An asparagine at the very end of the chain is the most distinctive residue of this site. It follows an exposed strand of the target, a lumazine-binding protein from Flavobacterium.

Target sequence: MRHTVLILLLIALTSFNSNRNEDEQKIVQKCFDLKRVMNFFQEKQIIILDNGKVSPKIKISINGQEVAFMTEKELTAKGIKAFIVFHKFDIKKDLASVYFRLDSEGMGAEIELEKQKSDWKVISEKVYEN

Starting minibinder, 88 residues: QPLQLTPAERRELRILLENRRRLRRGGGGGGEDAFTLNPIIITDNDNEDNSQPYYRPQRFASQQEAEERLQRIFERFLRRVRERQAAA

In silico complex, binder last:
């Protein structure tokens, strides 16, 4: 009886964590499917600052290149100036609210998404630059 | 055939040109607003919702840095317009 409860709890925790990473991966992929966002990268690799807003374990390929996650220390050591910083990455059930910047080009993006049948759809996008 | 801009694209271009005019005027005078670029909202529709955005003006350390950024903004603007017209 007690082992069964522990096993169910472990299954629930594993399922929850797996769903979060899948949702993060799908949401980030949708953000980088947006032409207004991709206009800033052309054929360059997308580099994301690992600041805890998005799991660095997600696997995303854009323009035939895997998106790279780097710490602030790695960015500094390599002299990299062009990287994405996620400032907001909120997932609440079937809604997601995302805010990220590419400060080297003055770009900001505010994106709202809704989960529909296991997939995420952008319902609002605001992209700006200066 | 001349380049035809949507109303949203005309608004983007107007802000871009205002930024350039201010930059050249401010570069001669200095001050807190010297070398500042106002944000340009990128949109595909002509009936944009003007909800308050997170962004604000960007200040640059020199006229050269601001001019270089503005040039890249202009190049991206033209690329978006060309891609829209090619898809039509």
């Amino acid at each position: 009886m007690r082992h069964t409860v522990l096993i169910l709890l472990l299954i629930a925790l594993t399922s929850f964590n797996s769903n979060r990473n899948e949702d993060e991966q799908k949401i980030v992929q949708k953000c980088f499917d947006l032409k207004r966002v991709m206009n800033f990268f052309q054929e360059k690799q997308i580099i994301i600052l690992d600041n805890g807003k998005v799991s660095p374990k997600i696997k995303i390929s854009i323009n035939g290149q895997e998106v790279a996650f780097m710490t602030e220390k790695e960015l500094t050591a390599k002299g990299i100036k062009a990287f994405i910083v996620f400032h907001k990455f909120d997932i609440k059930k079937d809604l997601a609210s995302v805010y990220f910047r590419l400060d080297s080009e003055g770009m900001g993006a505010e994106i709202e998404l809704e989960k529909q049948k296991s997939d995420w759809k952008v319902i609002s996008e605001k992209v700006y630059e200066n | 055939q001349p380049l035809q801009l949507t109303p949203a694209e005309r608004r983007e271009l107007r802000i871009l040109l205002e930024n350039r005019r201010r930059l050249r005027r401010g570069g001669g005078g200095g001050g807190e607003d010297a070398f500042t670029l106002n944000p340009i909202i990128i949109t595909d529709n002509d009936n944009e919702d003007n909800s308050q955005p997170y962004y604000r003006p960007q200040r640059f350390a020199s006229q050269q840095e601001a001019e270089e950024r503005l040039q890249r903004i202009f190049e991206r603007f033209l690329r978006r317009v060309r891609e829209r017209q090619a898809a039509a």

Every structure and every gain or loss in binding described here comes from computer prediction, with no laboratory measurement.

That terminal residue is the target's Asn130. At the start, the binder's loops gather around it, while binder Ile40 and Ile42 pair through their backbones with target Glu129 and Val127. Arginines on the binder's second helix reach the target's Asn39, Glu105 and Glu129. All changes are made in the binder, and each variant is compared with the best design so far.

## Variant 1: a loop leucine

Leu37Met leaves predicted binding about the same. Both residues make a backbone hydrogen bond to target Asn130, and the flexible methionine also rests against it. That added contact brings no clear benefit, so leucine stays.

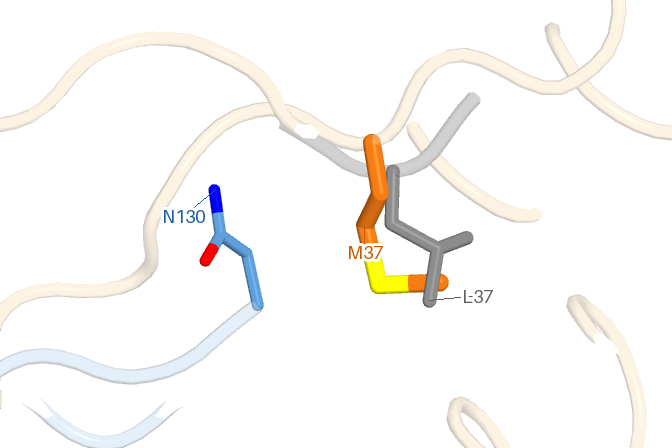
Leu37Met beside target Asn130, with the old side chain gray, the new one orange and the target blue. Here and below, any dashes link polar atoms that lie close in one sampled model; only those that persist from model to model count as bonds in the text.

## Variant 2: a loop tyrosine

Tyr55Pro is superior by the score. The tyrosine only grazes target Tyr128, whereas proline packs against it. Proline sits well on aromatic rings and restricts its own backbone, and either property may help this loop. The change is carried forward.

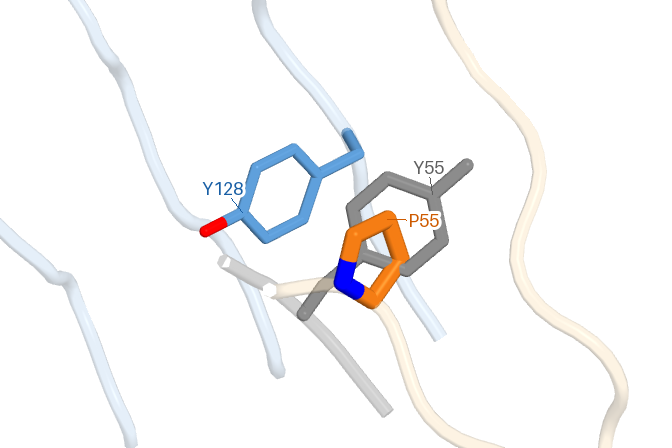
Tyr55Pro next to target Tyr128.

## Variant 3: just before the strand

With Pro39Asp, predicted binding is much weaker. Proline lies against target Asn130, and aspartate hydrogen-bonds to it instead. Elsewhere, binder Pro55, Arg69 and Arg72 lose their packing on target Tyr128, Asn130 and Glu105, respectively. A more flexible loop, or a negative charge near the target's acidic end, could explain the wider disruption.

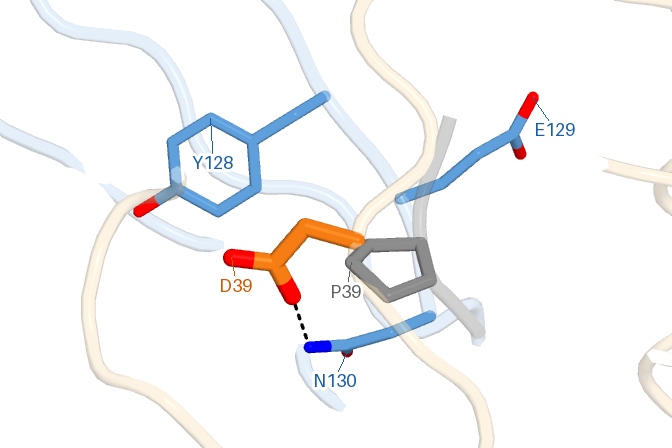
Pro39Asp with target Tyr128, Glu129 and Asn130.

## Variant 4: two helix arginines

The predicted effect of Arg69Gln/Arg79Leu is strongly negative. Binder Arg69 had hydrogen-bonded to the backbone of target Ser104 and Asn130, while Arg79 bonded to Asn39 and lay against Gln42. The variant cannot be placed reliably on the target, so its contacts are unknown. Losing long, charged hydrogen-bond donors is a plausible cause, though this pair does not separate their roles.

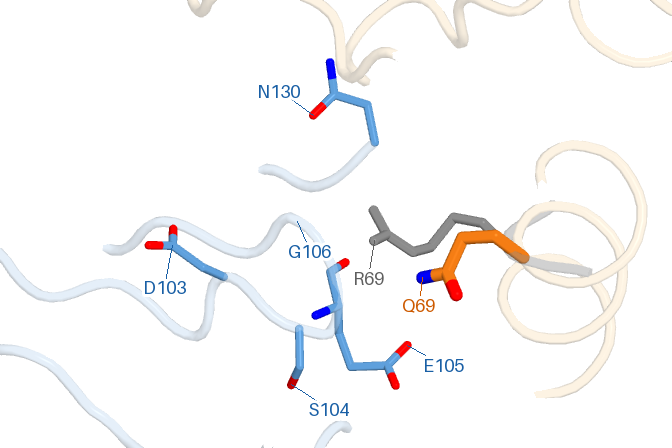
Arg69Gln, laid onto the earlier design's pose, near target Ser104, Glu105 and Asn130.

## Variant 5: loops, strand and helix

Leu37Val/Thr43Val/Tyr54Ser/Arg80Met is far inferior by the score. Val37 gains packing on target Asn130, but Val43 makes no lasting contact and the small Ser54 gives up the tyrosine's packing on Tyr128. Neutral Met80 cannot keep the arginine's salt bridge to Glu129. Binder Ile42, Arg69 and Arg72 also lose packing, and no single change can be blamed.

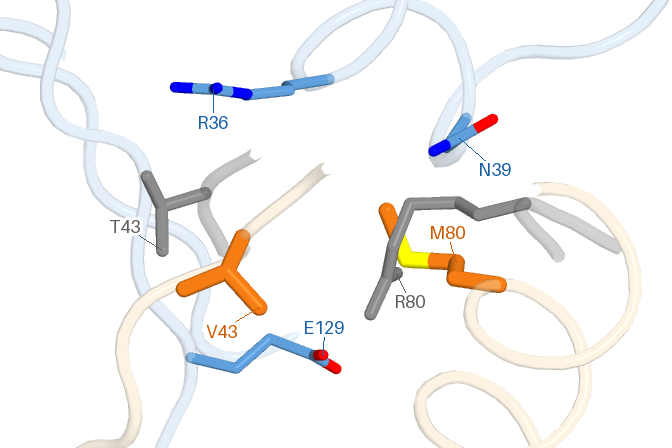
Arg80Met and Thr43Val with target Arg36, Asn39 and Glu129.

## Variant 6: valines in the strand

Ile40Val/Thr43Val makes little difference by the score. The shorter Val40 keeps its backbone bond to target Glu129 but no longer packs there. Thr43 had only brushed target Arg36, whereas Val43 packs on Arg36, Glu125 and Val127 and pairs with the Val127 backbone. Binder Asn45 extends the pairing to Glu125, while Asp44 loses its salt bridge to Arg36. Gains and losses may cancel, and the pair is not adopted here.

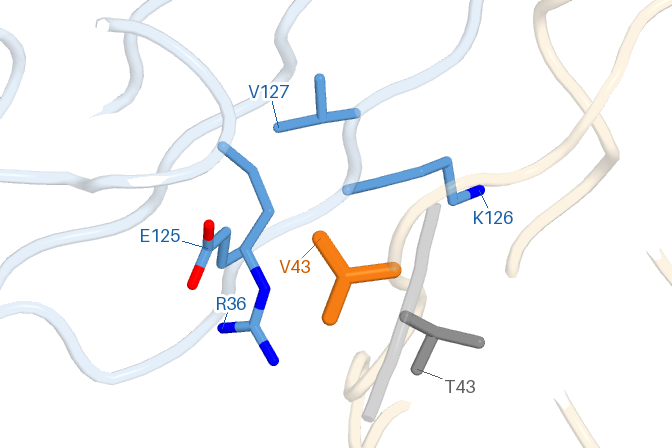
Thr43Val beside target Arg36, Glu125, Lys126 and Val127.

## Variant 7: strand and helix together

Predicted binding is far weaker with Ile40Ala/Arg79Lys, and the model finds no dependable arrangement for the complex. Alanine favors strands less than isoleucine does, which may loosen the pairing with target Glu129. Lysine keeps the charge but lacks the broad hydrogen-bonding group that Arg79 presented to target Asn39. Either change could contribute.

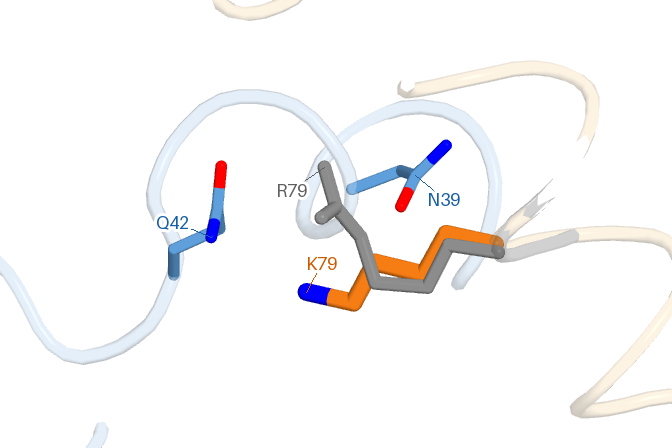
Arg79Lys, overlaid on the earlier design's pose, near target Asn39 and Gln42.

## Variant 8: leucine and phenylalanine

Ile41Leu/Tyr54Phe has a large negative predicted effect. Binder Ile41 had only skimmed target Lys126, Val127 and Tyr128, and Tyr54 had packed on Tyr128. The variant's placement is uncertain, and the old contacts do not explain why such mild changes cost so much. Isoleucine's branching near the backbone or tyrosine's hydroxyl might support the binder's own shape.

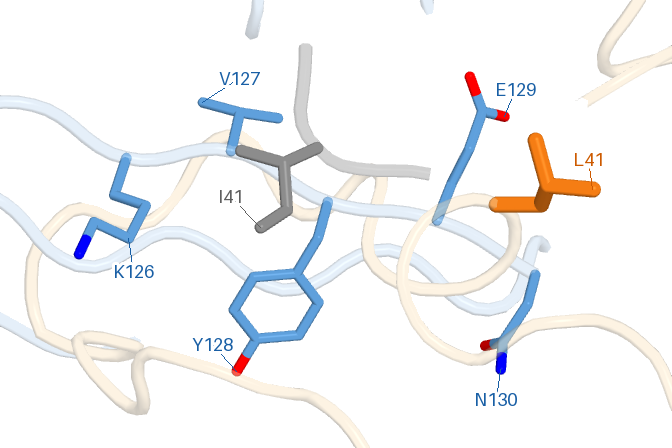
Ile41Leu, placed on the earlier design's pose, along target Lys126 to Asn130.

## Variant 9: charges in the loop

By the score, Ile41Leu/Ser51Lys/Tyr54Asp/Arg79Asn is greatly inferior, and it yields no trustworthy binding geometry. Binder Ser51 had no stable target contact to lose. Aspartate, however, removes the ring that lay on target Tyr128, and asparagine is probably too short to reach Asn39 as Arg79 did. Ile41Leu recurs, again mixed with other possible causes.

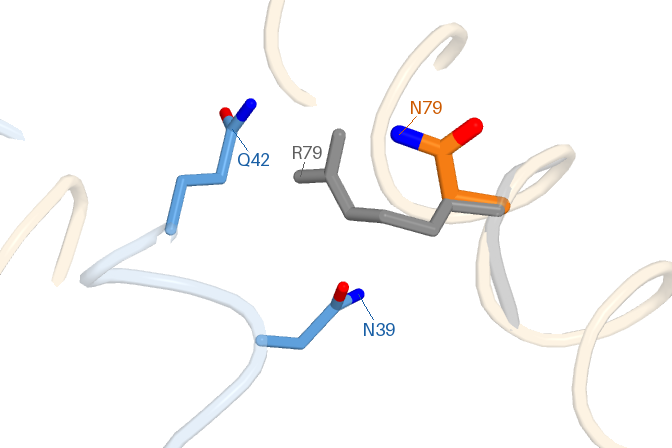
Arg79Asn, set on the earlier design's pose, with target Asn39 and Gln42.

## Variant 10: aromatics in the strand

Ile41Leu/Ile42Phe/Asp44Tyr/Ser51Ala makes predicted binding much weaker. Binder Ile42 had fitted among target Arg36, Phe40, Val127 and Glu129, and Asp44 had formed a salt bridge with Arg36. Large rings may crowd this stretch, but the complex is too uncertain to show it. Every variant containing Ile41Leu has fared badly, although that change is never tested alone.

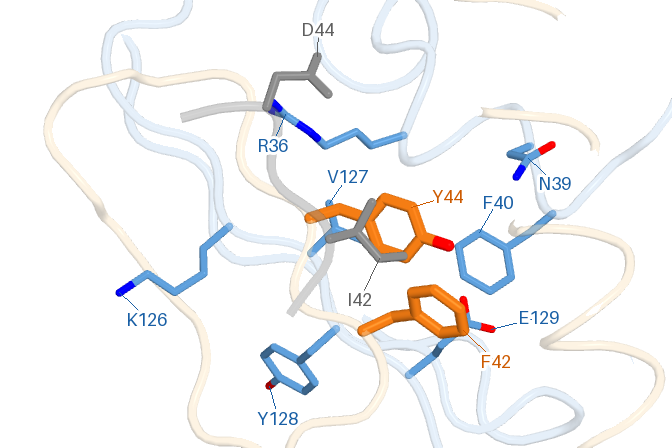
Ile42Phe and Asp44Tyr, laid onto the earlier design's pose, near target Arg36, Phe40 and Val127.

## Variant 11: alanine at position 79

For Arg79Ala, the predicted effect is negative. Alanine keeps neither the hydrogen bonds to target Asn39 nor the contact with Gln42. Binder Arg72 and Arg80 also lose packing, although Arg69 gains a bond to the backbone of target Asp103. Arg79 thus appears to help hold the helix against the target in this design.

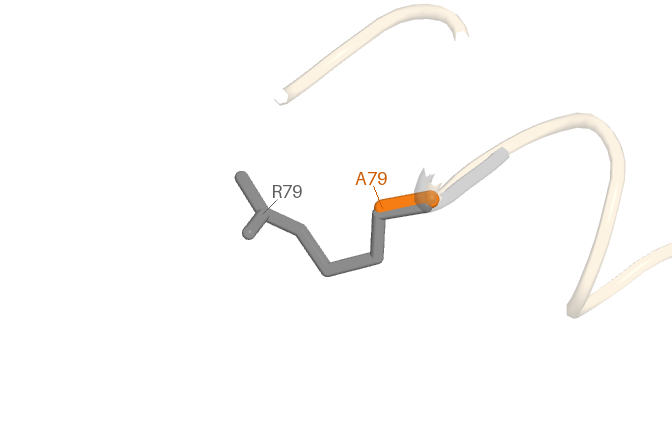
Arg79Ala, with the old binder laid onto the new pose and no target residue close enough to draw.

## Variant 12: alanine at position 69

Arg69Ala is far inferior by the score, leaving the binder without a credible position on the target. A methyl group cannot replace arginine's hydrogen bonds to the Ser104 and Asn130 backbones, or its packing on Glu105 and Asn130. This single change suggests that the design depends on an arginine reaching that part of the target.

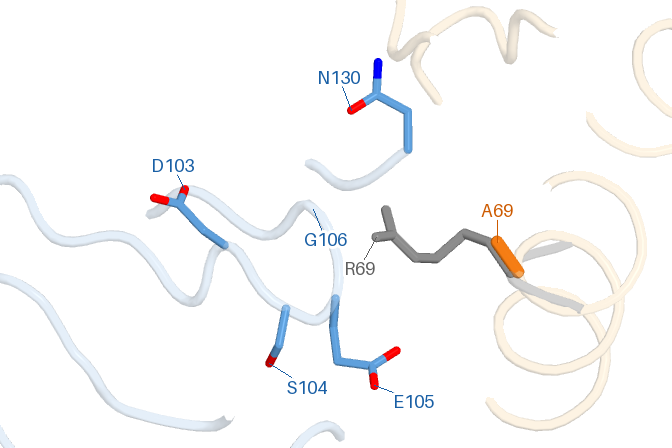
Arg69Ala, overlaid on the earlier design's pose, near target Asp103 to Gly106 and Asn130.

## Variant 13: around the terminal asparagine

With Ile40Val/Thr43Val/Gln58Arg/Arg69Val, predicted binding is stronger. Val69 makes only glancing contact with the target, giving up the arginine's bonds. However, where Gln58 simply packed on target Asn130, Arg58 hydrogen-bonds to the backbones of Asp103 and Asn130 and forms a salt bridge with Asp103, despite the like charge of target Arg101 nearby. It seems to take over the role of Arg69, which would reconcile this result with Arg69Ala.

Val43 again pairs with target Val127, while binder Arg79 loses its bonds to Asn39. The strand valines made little difference on their own, so the gain probably involves position 58, 69 or both. All four changes are carried forward.

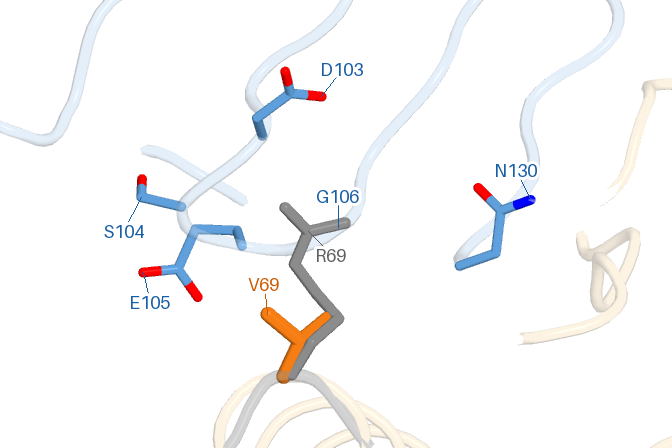
Arg69Val, with the old binder laid onto the new pose, near target Asp103, Gly106 and Asn130.

## Variant 14: loop residues and position 80

The predicted effect of Asn38Ser/Asp46His/Pro53Tyr/Arg80Asn is sharply negative. Ser38 stays as peripheral as the asparagine was. His46 and Tyr53 turn faint contacts into packing, both reaching target Glu110. Meanwhile, Asn80 trades the salt bridge with target Glu129 for a hydrogen bond to Asn39, and binder Leu37 and Pro39 lose packing on Asn130 and Tyr128. The new contacts apparently fail to compensate, though the cause is not isolated.

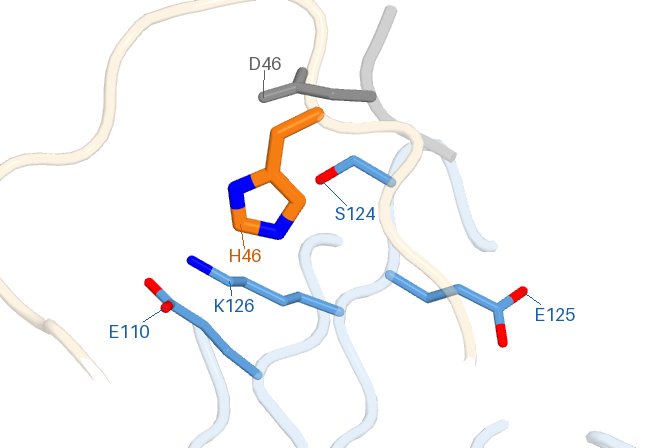
Asp46His with target Glu110, Ser124, Glu125 and Lys126.

## Variant 15: serine in the strand

Asp44Ser is about level by the score. In the best design so far, binder Asp44 has no salt bridge to target Arg36, and both it and serine merely brush Glu125 and Lys126. The charge seems dispensable here, but the change is not adopted alone.

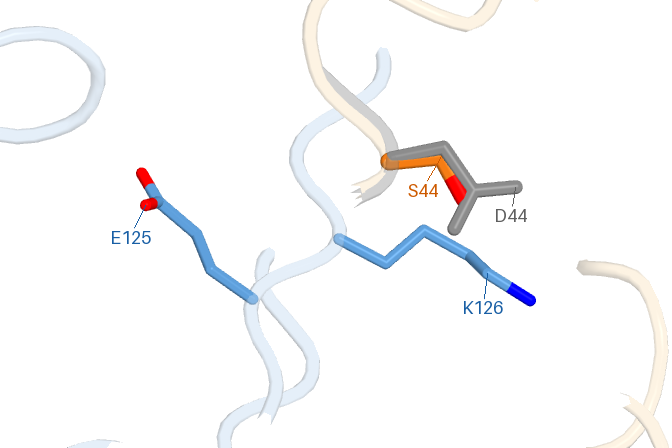
Asp44Ser near target Glu125 and Lys126.

## Variant 16: serine with a helix alanine

Asp44Ser/Val81Ala has a positive predicted effect. Ser44 now packs on target Lys126, and binder Ile42 gains contact with Tyr128. Neither valine nor alanine at position 81 has a steady target contact. Since serine alone changed little, Val81Ala appears to matter indirectly, perhaps because alanine favors helices more than valine does. Both changes are kept.

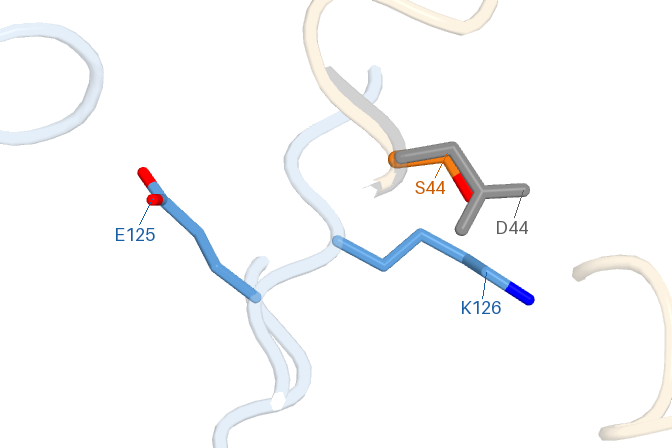
Asp44Ser beside target Glu125 and Lys126.

## What the target wants

The best design overall is variant 16, which carries Ile40Val/Thr43Val/Asp44Ser/Tyr55Pro/Gln58Arg/Arg69Val/Val81Ala. It is far superior to the start by the score, and its interface is predicted with confidence.

Final sequence: QPLQLTPAERRELRILLENRRRLRRGGGGGGEDAFTLNPVIIVSNDNEDNSQPYPRPRRFASQQEAEEVLQRIFERFLRRARERQAAA

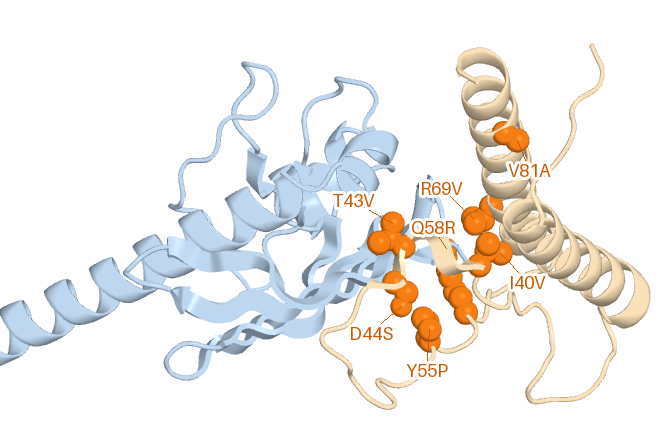
The final complex, with the target pale blue, the binder pale orange and side chains that differ from the start as orange spheres.

The predictions favor a binder strand that pairs with target Glu125, Val127 and Glu129. Valine or isoleucine suits binder positions 40 to 43, and a small serine is enough at 44. In the loops, prolines at 39 and 55 supply compact, rigid surfaces against target Tyr128, with Pro39 also meeting Asn130.

They also favor an arginine, from binder position 58 or 69, bonding to the backbone of both Asn130 and the stretch around target Asp103 and Ser104. Binder Arg72, Arg76 and Arg80 complement the negative charges of target Glu105 and Glu129. Arg79 is worth retaining, though its bonds to target Asn39 are absent from the final model.

The predictions argue against aspartate at binder position 39 and against removing Arg69 without a replacement. Less certain, because they come only from combined changes, are the warnings against alanine at 40, leucine at 41, aromatic rings at 42 and 44, replacing Tyr54 and losing the charge at 80.